Substitutions in a nanobody designed against a BrnT family toxin

The target, a BrnT family toxin from the Terrabacteria group: MEFEWDPAKDALNIEKHGIAFEDAEDVFADPERLAEDSTKPEFGEERRRAIGRLGPNVVTVVFTDRNGRRRIISARRADKHERARYDERSETPT

The starting nanobody, numbered sequentially along its chain: QVQLQESGGGLVQAGGSLRLSCTVSGRPFKSSAIGWFRQAAGKGREFVAAMFWTVDKAYHTDSVKGRFTISKDSAKNTMYLQMNSLKPEDTAVYYCAHQRFGFSITGEGDYENWGQGTQVTVSS

Predicted structure:
């Protein structure tokens, strides 16, 4: 998977959320990640959300896939509800 | 593991200058920030300045703005604090610290790795 992003948005995301998009790529290597389709018809574009690990943290990454490339739009620390959903999924006993 | 080593502290007359160095061992993440904190005798540790590793965004506490400048040399894995127009109230042990993600730049609790500190003493 090739990743891409707007360099200006990457810099802003570091300043606002403390996460570089290059580091956020690691969320997609998390086999326990939650994937959500956040595409809405009124936007006219595919938009998805991944909730997964970035080191010891749970992070939410908004992205779109186009022409075989994954465009990262934003990355931030997961909120309480997102983190709780991630923890419930990864705590399944078997 | 990220390890930090401060240097450049010492005794200086009021109005003088010092440059502190913080050498980083290991490879910081692209999201990382390095901060400088100081602790005067009998006081808590306070934020001085910080900078992200990969963007040229710096933060300075108000009392040092215009006098202190944080900068970096990525080739040497070193963060600098240039301290000009020093005052006796700047006397403290200065620590550099590292956080993997910049979730709170001014909060010492989010910094995971700390150096041993270097003493700065400004005489009148």
């Amino acid at each position: 998977m090739e990743f891409e992003w707007d360099p200006a948005k990457d810099a802003l995301n570091i300043e606002k959320h403390g996460i570089a998009f290059e580091d956020a790529e690691d969320v997609f290597a998390d086999p326990e990640r939650l994937a959500e389709d956040s595409t809405k018809p009124e936007f006219g574009e595919e938009r998805r959300r991944a909730i997964g690990r970035l080191g010891p943290n749970v992070v939410t990454v908004v992205f779109t896939d186009r022409n075989g490339r994954r465009r990262i739009i934003s990355a931030r620390r997961a909120d309480k509800h997102e983190r709780a959903r991630y923890d419930e999924r990864s705590e399944t006993p078997t | 593991q990220v390890q930090l080593q401060e240097s450049g502290g010492g005794l200086v007359q009021a109005g003088g200058s010092l440059r502190l160095s913080c050498t980083v061992s290991g490879r910081p993440f692209k999201s990382s920030a390095i901060g400088w904190f100081r602790q005067a005798a009998g006081k808590g540790r306070e934020f001085v300045a910080a900078m992200f590793w990969t963007v040229d965004k710096a933060y300075h506490t108000d009392s040092v703005k215009g006098r202190f400048t944080i900068s970096k040399d990525s080739a040497k894995n070193t963060m600098y604090l240039q301290m000009n127009s020093l005052k006796p109230e700047d006397t403290a042990v200065y620590y550099c610290a590292h956080q993997r993600f910049g979730f709170s730049i001014t909060g010492e609790g989010d910094y995971e790795n700390w150096g041993q500190g270097t003493q700065v003493t400004v005489s009148s």

All structures and binding outcomes here are computed predictions, not experimental measurements.

Q: Binder Thr54, in CDR2, only grazes target Ile14. What does the substitution T54L do?

A: The variant ranks about the same, so the starting design remains the template. Leu54 rests against target Ile14, but the fuller contact seems to add little.

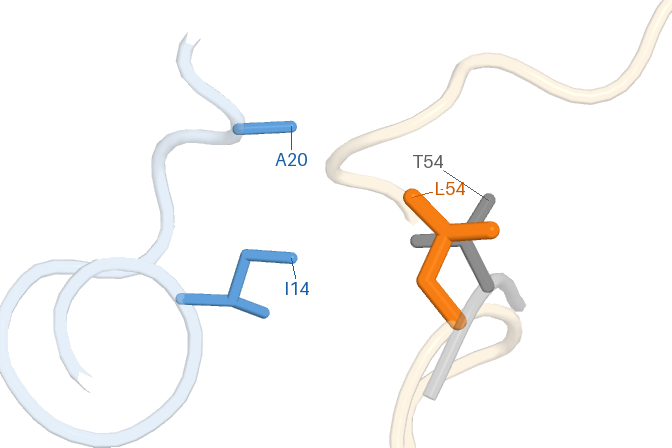
T54L beside target Ile14 and Ala20, with the old side chain in gray, the new one in orange and target residues in blue. Each close-up shows one of several predicted models, with close polar atoms joined by dashes; the description keeps to bonds found in a majority of the models.

Q: Binder Phe29, in CDR1, lies against target Asp23. How does F29Q fare?

A: It is predicted to bind far more tightly and becomes the template. Gln29 keeps the contact and adds a hydrogen bond to target Asp23, while binder Phe52 gains contact with target Gly18. An amide probably suits the carboxylate better than a nonpolar ring does.

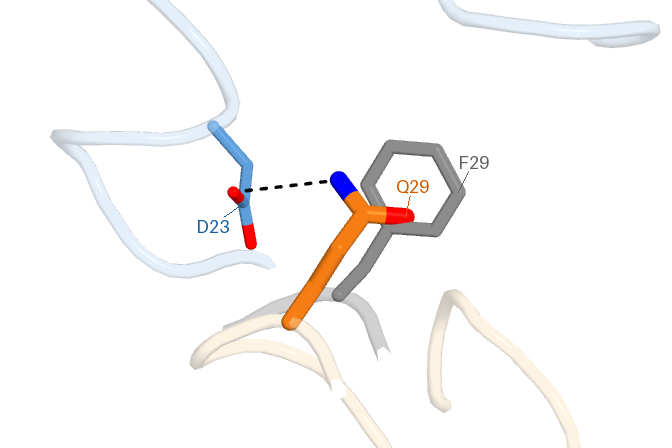
F29Q beside target Asp23.

Q: In CDR3, binder Phe101 touches target Leu54. What happens with F101L?

A: The variant ranks lower and is dropped. Leu101 still meets target Leu54 and also reaches Asn57, so the contacts alone do not explain the decline.

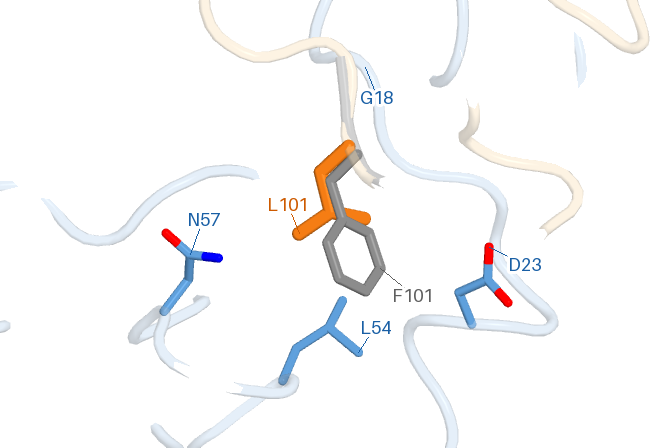
F101L with target Gly18, Asp23, Leu54 and Asn57.

Q: Binder Ser31 touches target Ile19 and hydrogen-bonds to Asp23 and the Ala20 backbone. Binder Gly102 shares a backbone hydrogen bond with target Gly18, and binder Phe103 lies against target Ile19, Asn57 and Arg77. What follows from combining S31K, G102A and F103I?

A: Predicted binding is much weaker, and the template stays. The nanobody cannot be placed reliably on the target. Lysine may crowd the serine's site, but any of the three substitutions could be responsible.

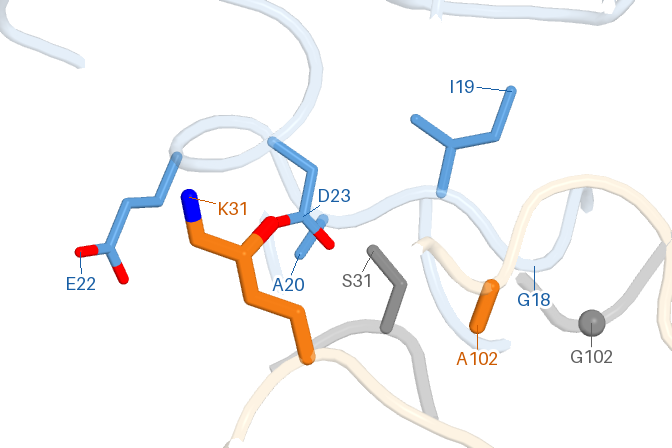
S31K and G102A with target Gly18, Ile19, Ala20, Glu22 and Asp23.

Q: F103Y adds a hydroxyl to the binder ring that meets target Ile19, Asn57 and Arg77. How does it rank?

A: It ranks lower, so Phe103 stays. Tyr103 keeps those partners, reaches target Pro56 and Val59, and forms hydrogen bonds to the Leu54 backbone and, through its own backbone, to Arg77. Binder Phe101 also gains target Asp23. Burying the hydroxyl may cost more than these contacts repay.

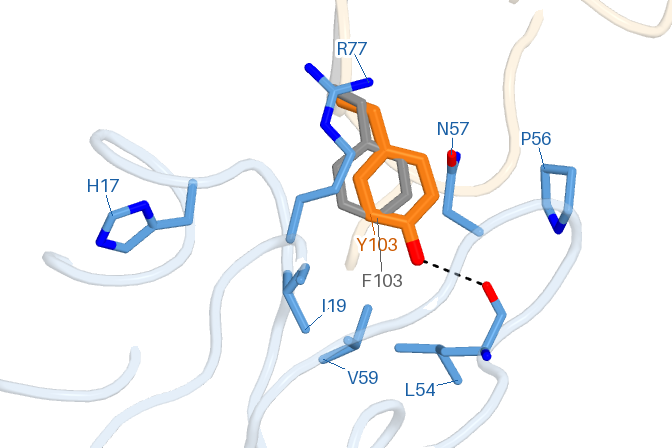
F103Y among target His17, Ile19, Leu54, Pro56, Asn57, Val59 and Arg77.

Q: Binder Val55, in CDR2, sits against Ala11 and Ile14 on a target helix. What is the effect of V55F?

A: The variant is predicted to bind far more weakly and is discarded. Phe55 touches target Glu15 instead. Binder Lys30, Ser31 and Phe52 lose their packing against target Glu22, Ile19 and Ile14 respectively, while binder Phe101 picks up Ile19. The ring is probably too large and shifts the interface.

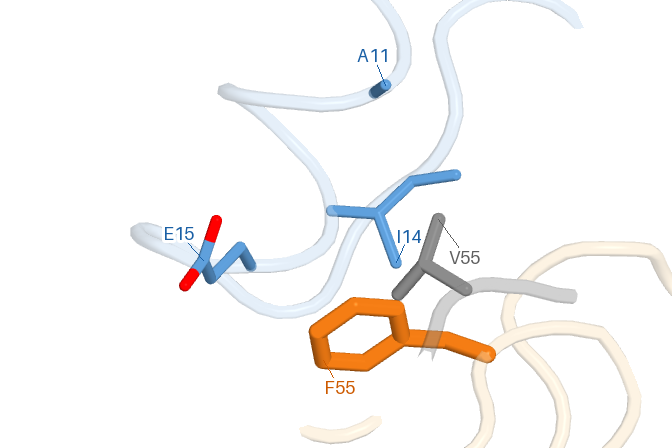
V55F beside target Ala11, Ile14 and Glu15.

Q: S31A removes the hydroxyl from binder Ser31, which touches target Ile19 and hydrogen-bonds to Ala20 and Asp23. What is the result?

A: It ranks far below the template, and no dependable bound arrangement emerges. Since alanine adds no bulk, the likely cause is the loss of the hydroxyl's bonds to the target's Ala20 backbone and Asp23.

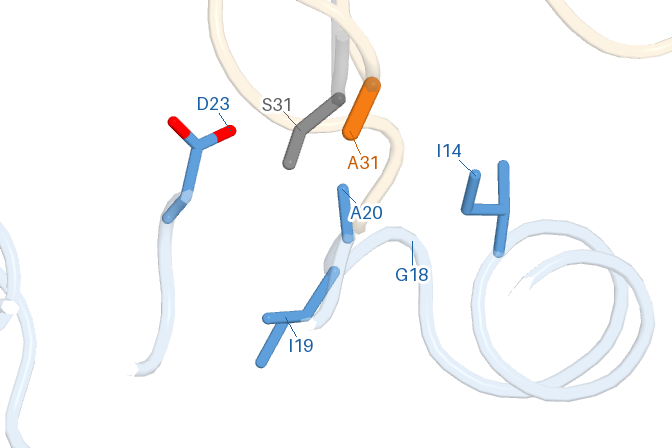
S31A with target Ile14, Gly18, Ile19, Ala20 and Asp23.

Q: Binder Gly102 bonds backbone to backbone with target Gly18. How does G102Q compare with the template?

A: It is expected to bind much more weakly, so glycine stays. Its position on the target is uncertain. The close approach of the backbones may leave no room for glutamine, or require a loop shape that favors glycine.

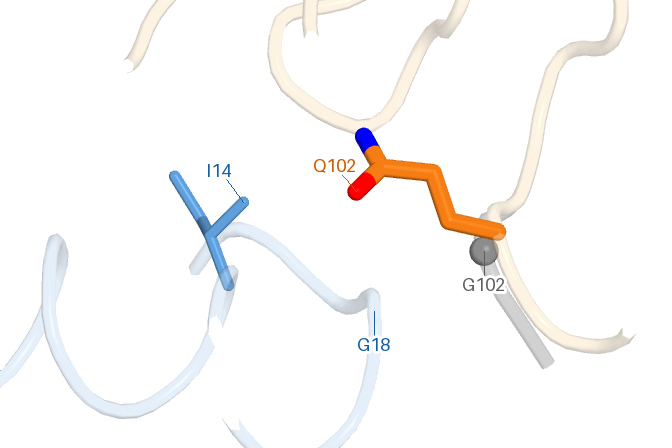
G102Q near target Ile14 and Gly18.

Q: Binder Phe52, in CDR2, covers target Ile14, Glu15 and Gly18. What does F52W do?

A: The variant ranks far lower and is set aside. Trp52 keeps target Ile14 and Glu15 but loses Gly18, and binder Val55 loses target Ala11. The larger ring probably keeps the loop from settling against the helix.

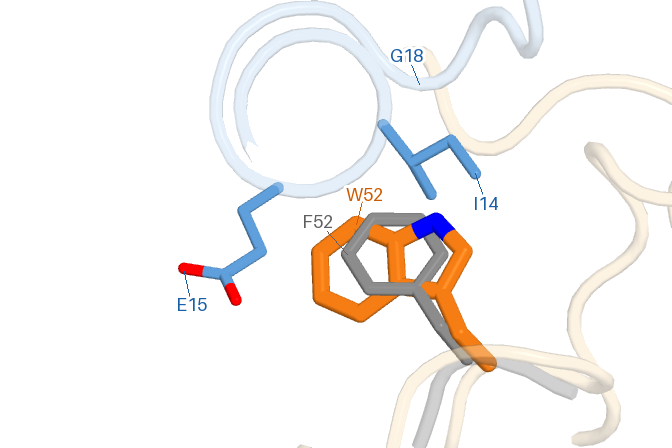
F52W with target Ile14, Glu15 and Gly18.

Q: F101H puts histidine in place of the binder ring that touches target Leu54. Where does this variant stand?

A: It ranks far lower, leaving the template unchanged. No trustworthy complex is predicted. A smaller, more polar ring is probably a poor partner for leucine's hydrocarbon side chain.

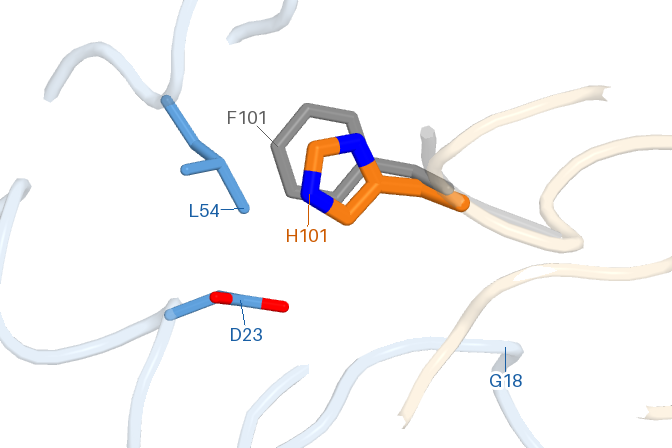
F101H near target Gly18, Asp23 and Leu54.

Q: Binder Lys30 touches target Glu22 and forms a salt bridge with it. Binder Phe101 meets target Leu54, and binder Phe103 meets target Ile19, Asn57 and Arg77. What do K30M, F101V and F103W do together?

A: They weaken predicted binding greatly, and none is kept. The binding geometry is unresolved. Methionine cannot form the salt bridge, and both CDR3 side chains change size, but these effects cannot be separated.

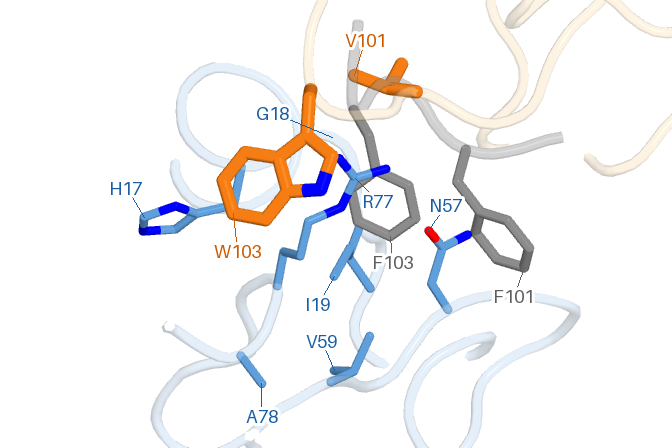
F103W and F101V, overlaid on the template's pose, with target His17, Gly18, Ile19, Asn57, Val59, Arg77 and Ala78.

Q: F52V places a short, branched side chain where binder Phe52 meets target Ile14, Glu15 and Gly18. How does it fare?

A: The variant ranks far lower and is dropped. It has no reliable placement, perhaps because valine cannot span the same surface. Together with F52W, this suggests a site that suits phenylalanine's size and shape.

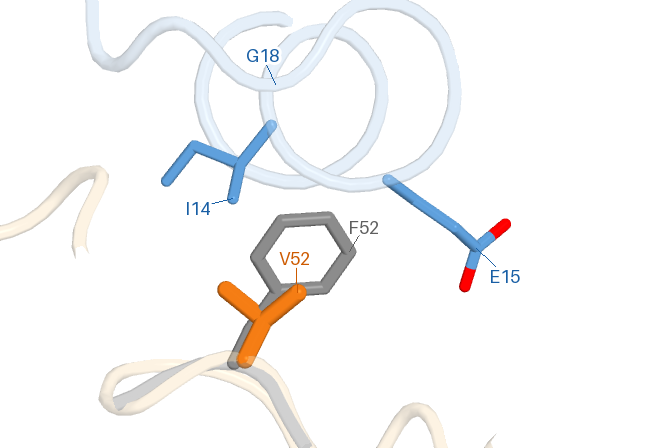
F52V beside target Ile14, Glu15 and Gly18.

Q: Binder Ser31 engages target Ile19, Ala20 and Asp23, binder Thr54 brushes target Ile14, and binder Phe101 touches target Leu54. What comes of S31T, T54V and F101M together?

A: Much weaker binding is predicted, so the template stands. The modelled complex is too uncertain to give contacts. Earlier single substitutions make positions 31 and 101 likelier causes than 54, though this variant isolates none of them.

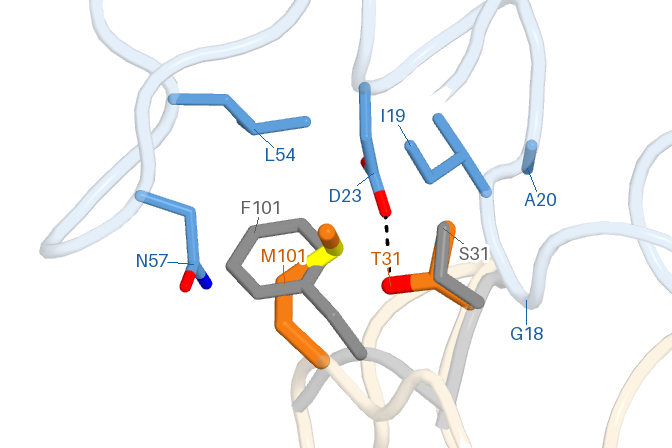
F101M and S31T with target Gly18, Ile19, Ala20, Asp23, Leu54 and Asn57.

Q: Binder Lys30 pairs with target Glu22, binder Phe52 covers target Ile14, Glu15 and Gly18, and binder Gly102 bonds to that same Gly18. How does a variant with K30R, F52I and G102A rank?

A: It ranks far lower and is not carried forward. Arg30 forms a salt bridge with target Asp10 and touches Ala20, leaving Glu22. Ile52 retains only target Ile14, while Ala102 preserves the backbone bond. Binder Ser31 and Val55 lose target Ile19 and Ala11 respectively, and binder Phe101 gains target Asp23. Losing the ring at 52 is a plausible cause, given F52V, but the other substitutions may contribute.

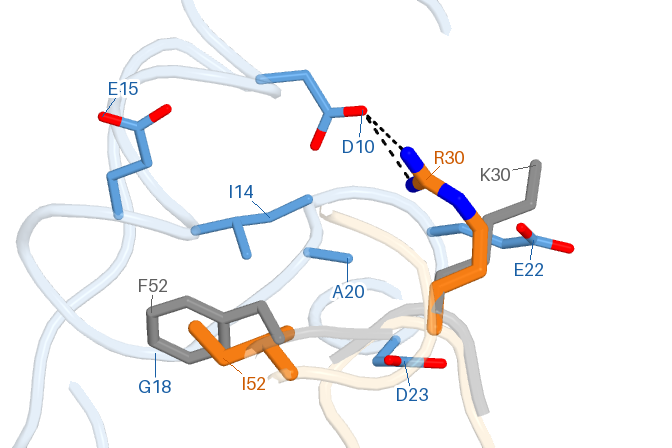
K30R and F52I with target Asp10, Ile14, Glu15, Gly18, Ala20, Glu22 and Asp23.

Q: Binder Ser31 lies against target Ile19 and hydrogen-bonds to Ala20 and Asp23. What happens with S31D?

A: The variant is predicted to bind far more weakly, so serine stays. No convincing bound position is found. Charged aspartate cannot donate the hydroxyl's hydrogen bonds and probably repels target Asp23.

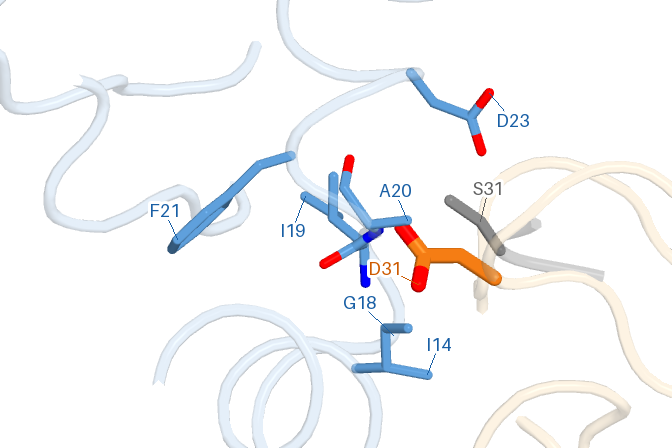
S31D, overlaid on the template's pose, with target Ile14, Gly18, Ile19, Ala20, Phe21 and Asp23.

Q: Binder Lys30 rests against target Glu22 in a salt bridge. What does K30R do alone?

A: It ranks higher and becomes the template, joining F29Q. Arg30 keeps both interactions with target Glu22 and adds a salt bridge to Asp10. Its broad guanidinium group probably lets it engage both carboxylates. This suggests that the earlier variant containing K30R suffered from F52I, G102A or the combination.

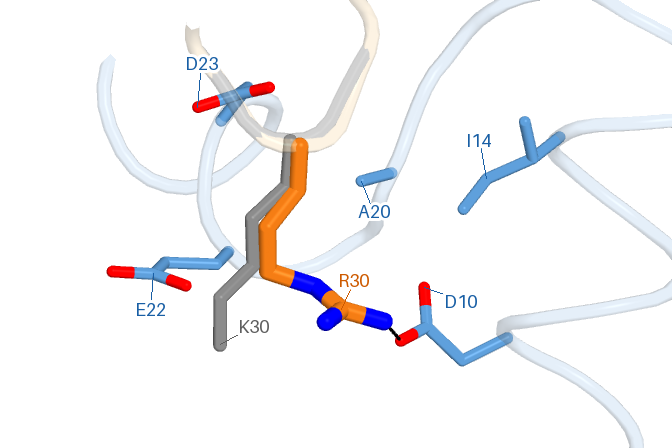
K30R with target Asp10, Ile14, Ala20, Glu22 and Asp23.

Q: In this template, binder Val55 touches target Ala11, Ile14 and Glu15, while binder Pro28 in CDR1 and Ile105 in CDR3 make no lasting target contact. What is the effect of P28I, V55I and I105L?

A: The variant is predicted to bind more tightly, and all three substitutions are kept. Ile55 touches the same residues, and Ile28 and Leu105 still have no regular partner. Binder Arg30 gains a backbone hydrogen bond to target Asp23, binder Lys57 gains contact and a salt bridge with target Glu15, and binder Phe52 loses target Gly18. Isoleucine may fit the helix more snugly, or the other substitutions may adjust the loops; no single one can be credited.

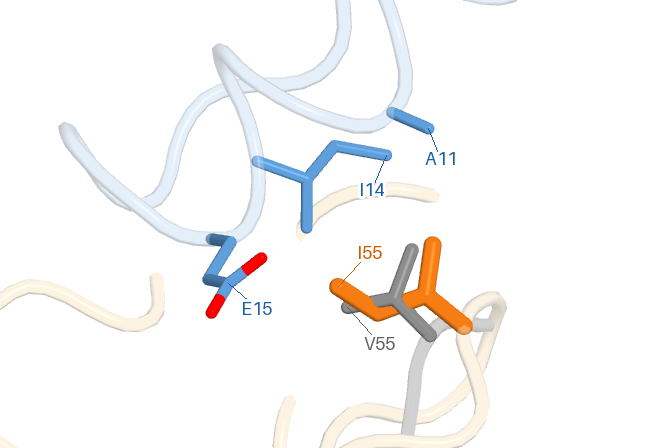
V55I beside target Ala11, Ile14 and Glu15.

This variant is the best overall and ranks far higher than the start. It carries P28I, F29Q, K30R, V55I and I105L: QVQLQESGGGLVQAGGSLRLSCTVSGRIQRSSAIGWFRQAAGKGREFVAAMFWTIDKAYHTDSVKGRFTISKDSAKNTMYLQMNSLKPEDTAVYYCAHQRFGFSLTGEGDYENWGQGTQVTVSS

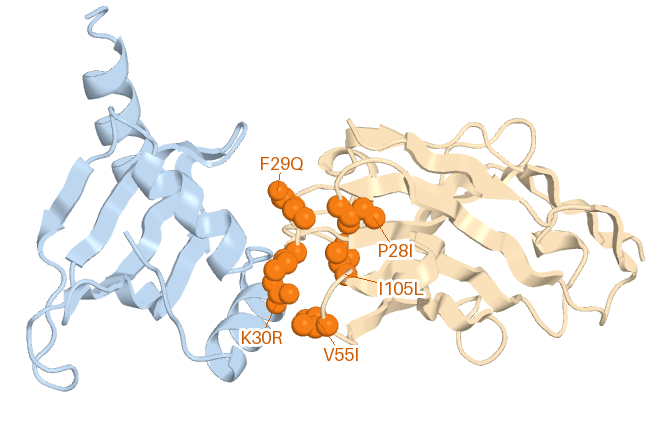
The whole final complex, with the target pale blue, the binder pale orange and side chains that differ from the start as orange spheres.

Against this target, the predictions favor polar CDR1 residues facing the acidic side chains. Glutamine at binder position 29 suits target Asp23 better than phenylalanine does, although the final model shows contact without the hydrogen bond. Arginine at 30 bridges target Asp10 and Glu22, and serine at 31 supplies a small hydroxyl for target Ala20 and Asp23.

Along the target's Ala11, Ile14 and Glu15, they favor closely sized nonpolar side chains in CDR2: phenylalanine at 52 and isoleucine or valine at 55, with binder Lys57 pairing with target Glu15. Position 54 accepts threonine or leucine. In CDR3, they favor Phe101 against target Leu54, Gly102 beside the target's Gly18 backbone, and Phe103 against target Ile19, Asn57 and Arg77.

The predictions argue against replacing binder Ser31 or the phenylalanines at 52, 101 and 103, and against a ring at 55 or a side chain as long as glutamine at 102. Extra contacts alone are a poor guide, since F101L and F103Y both add them and still rank lower.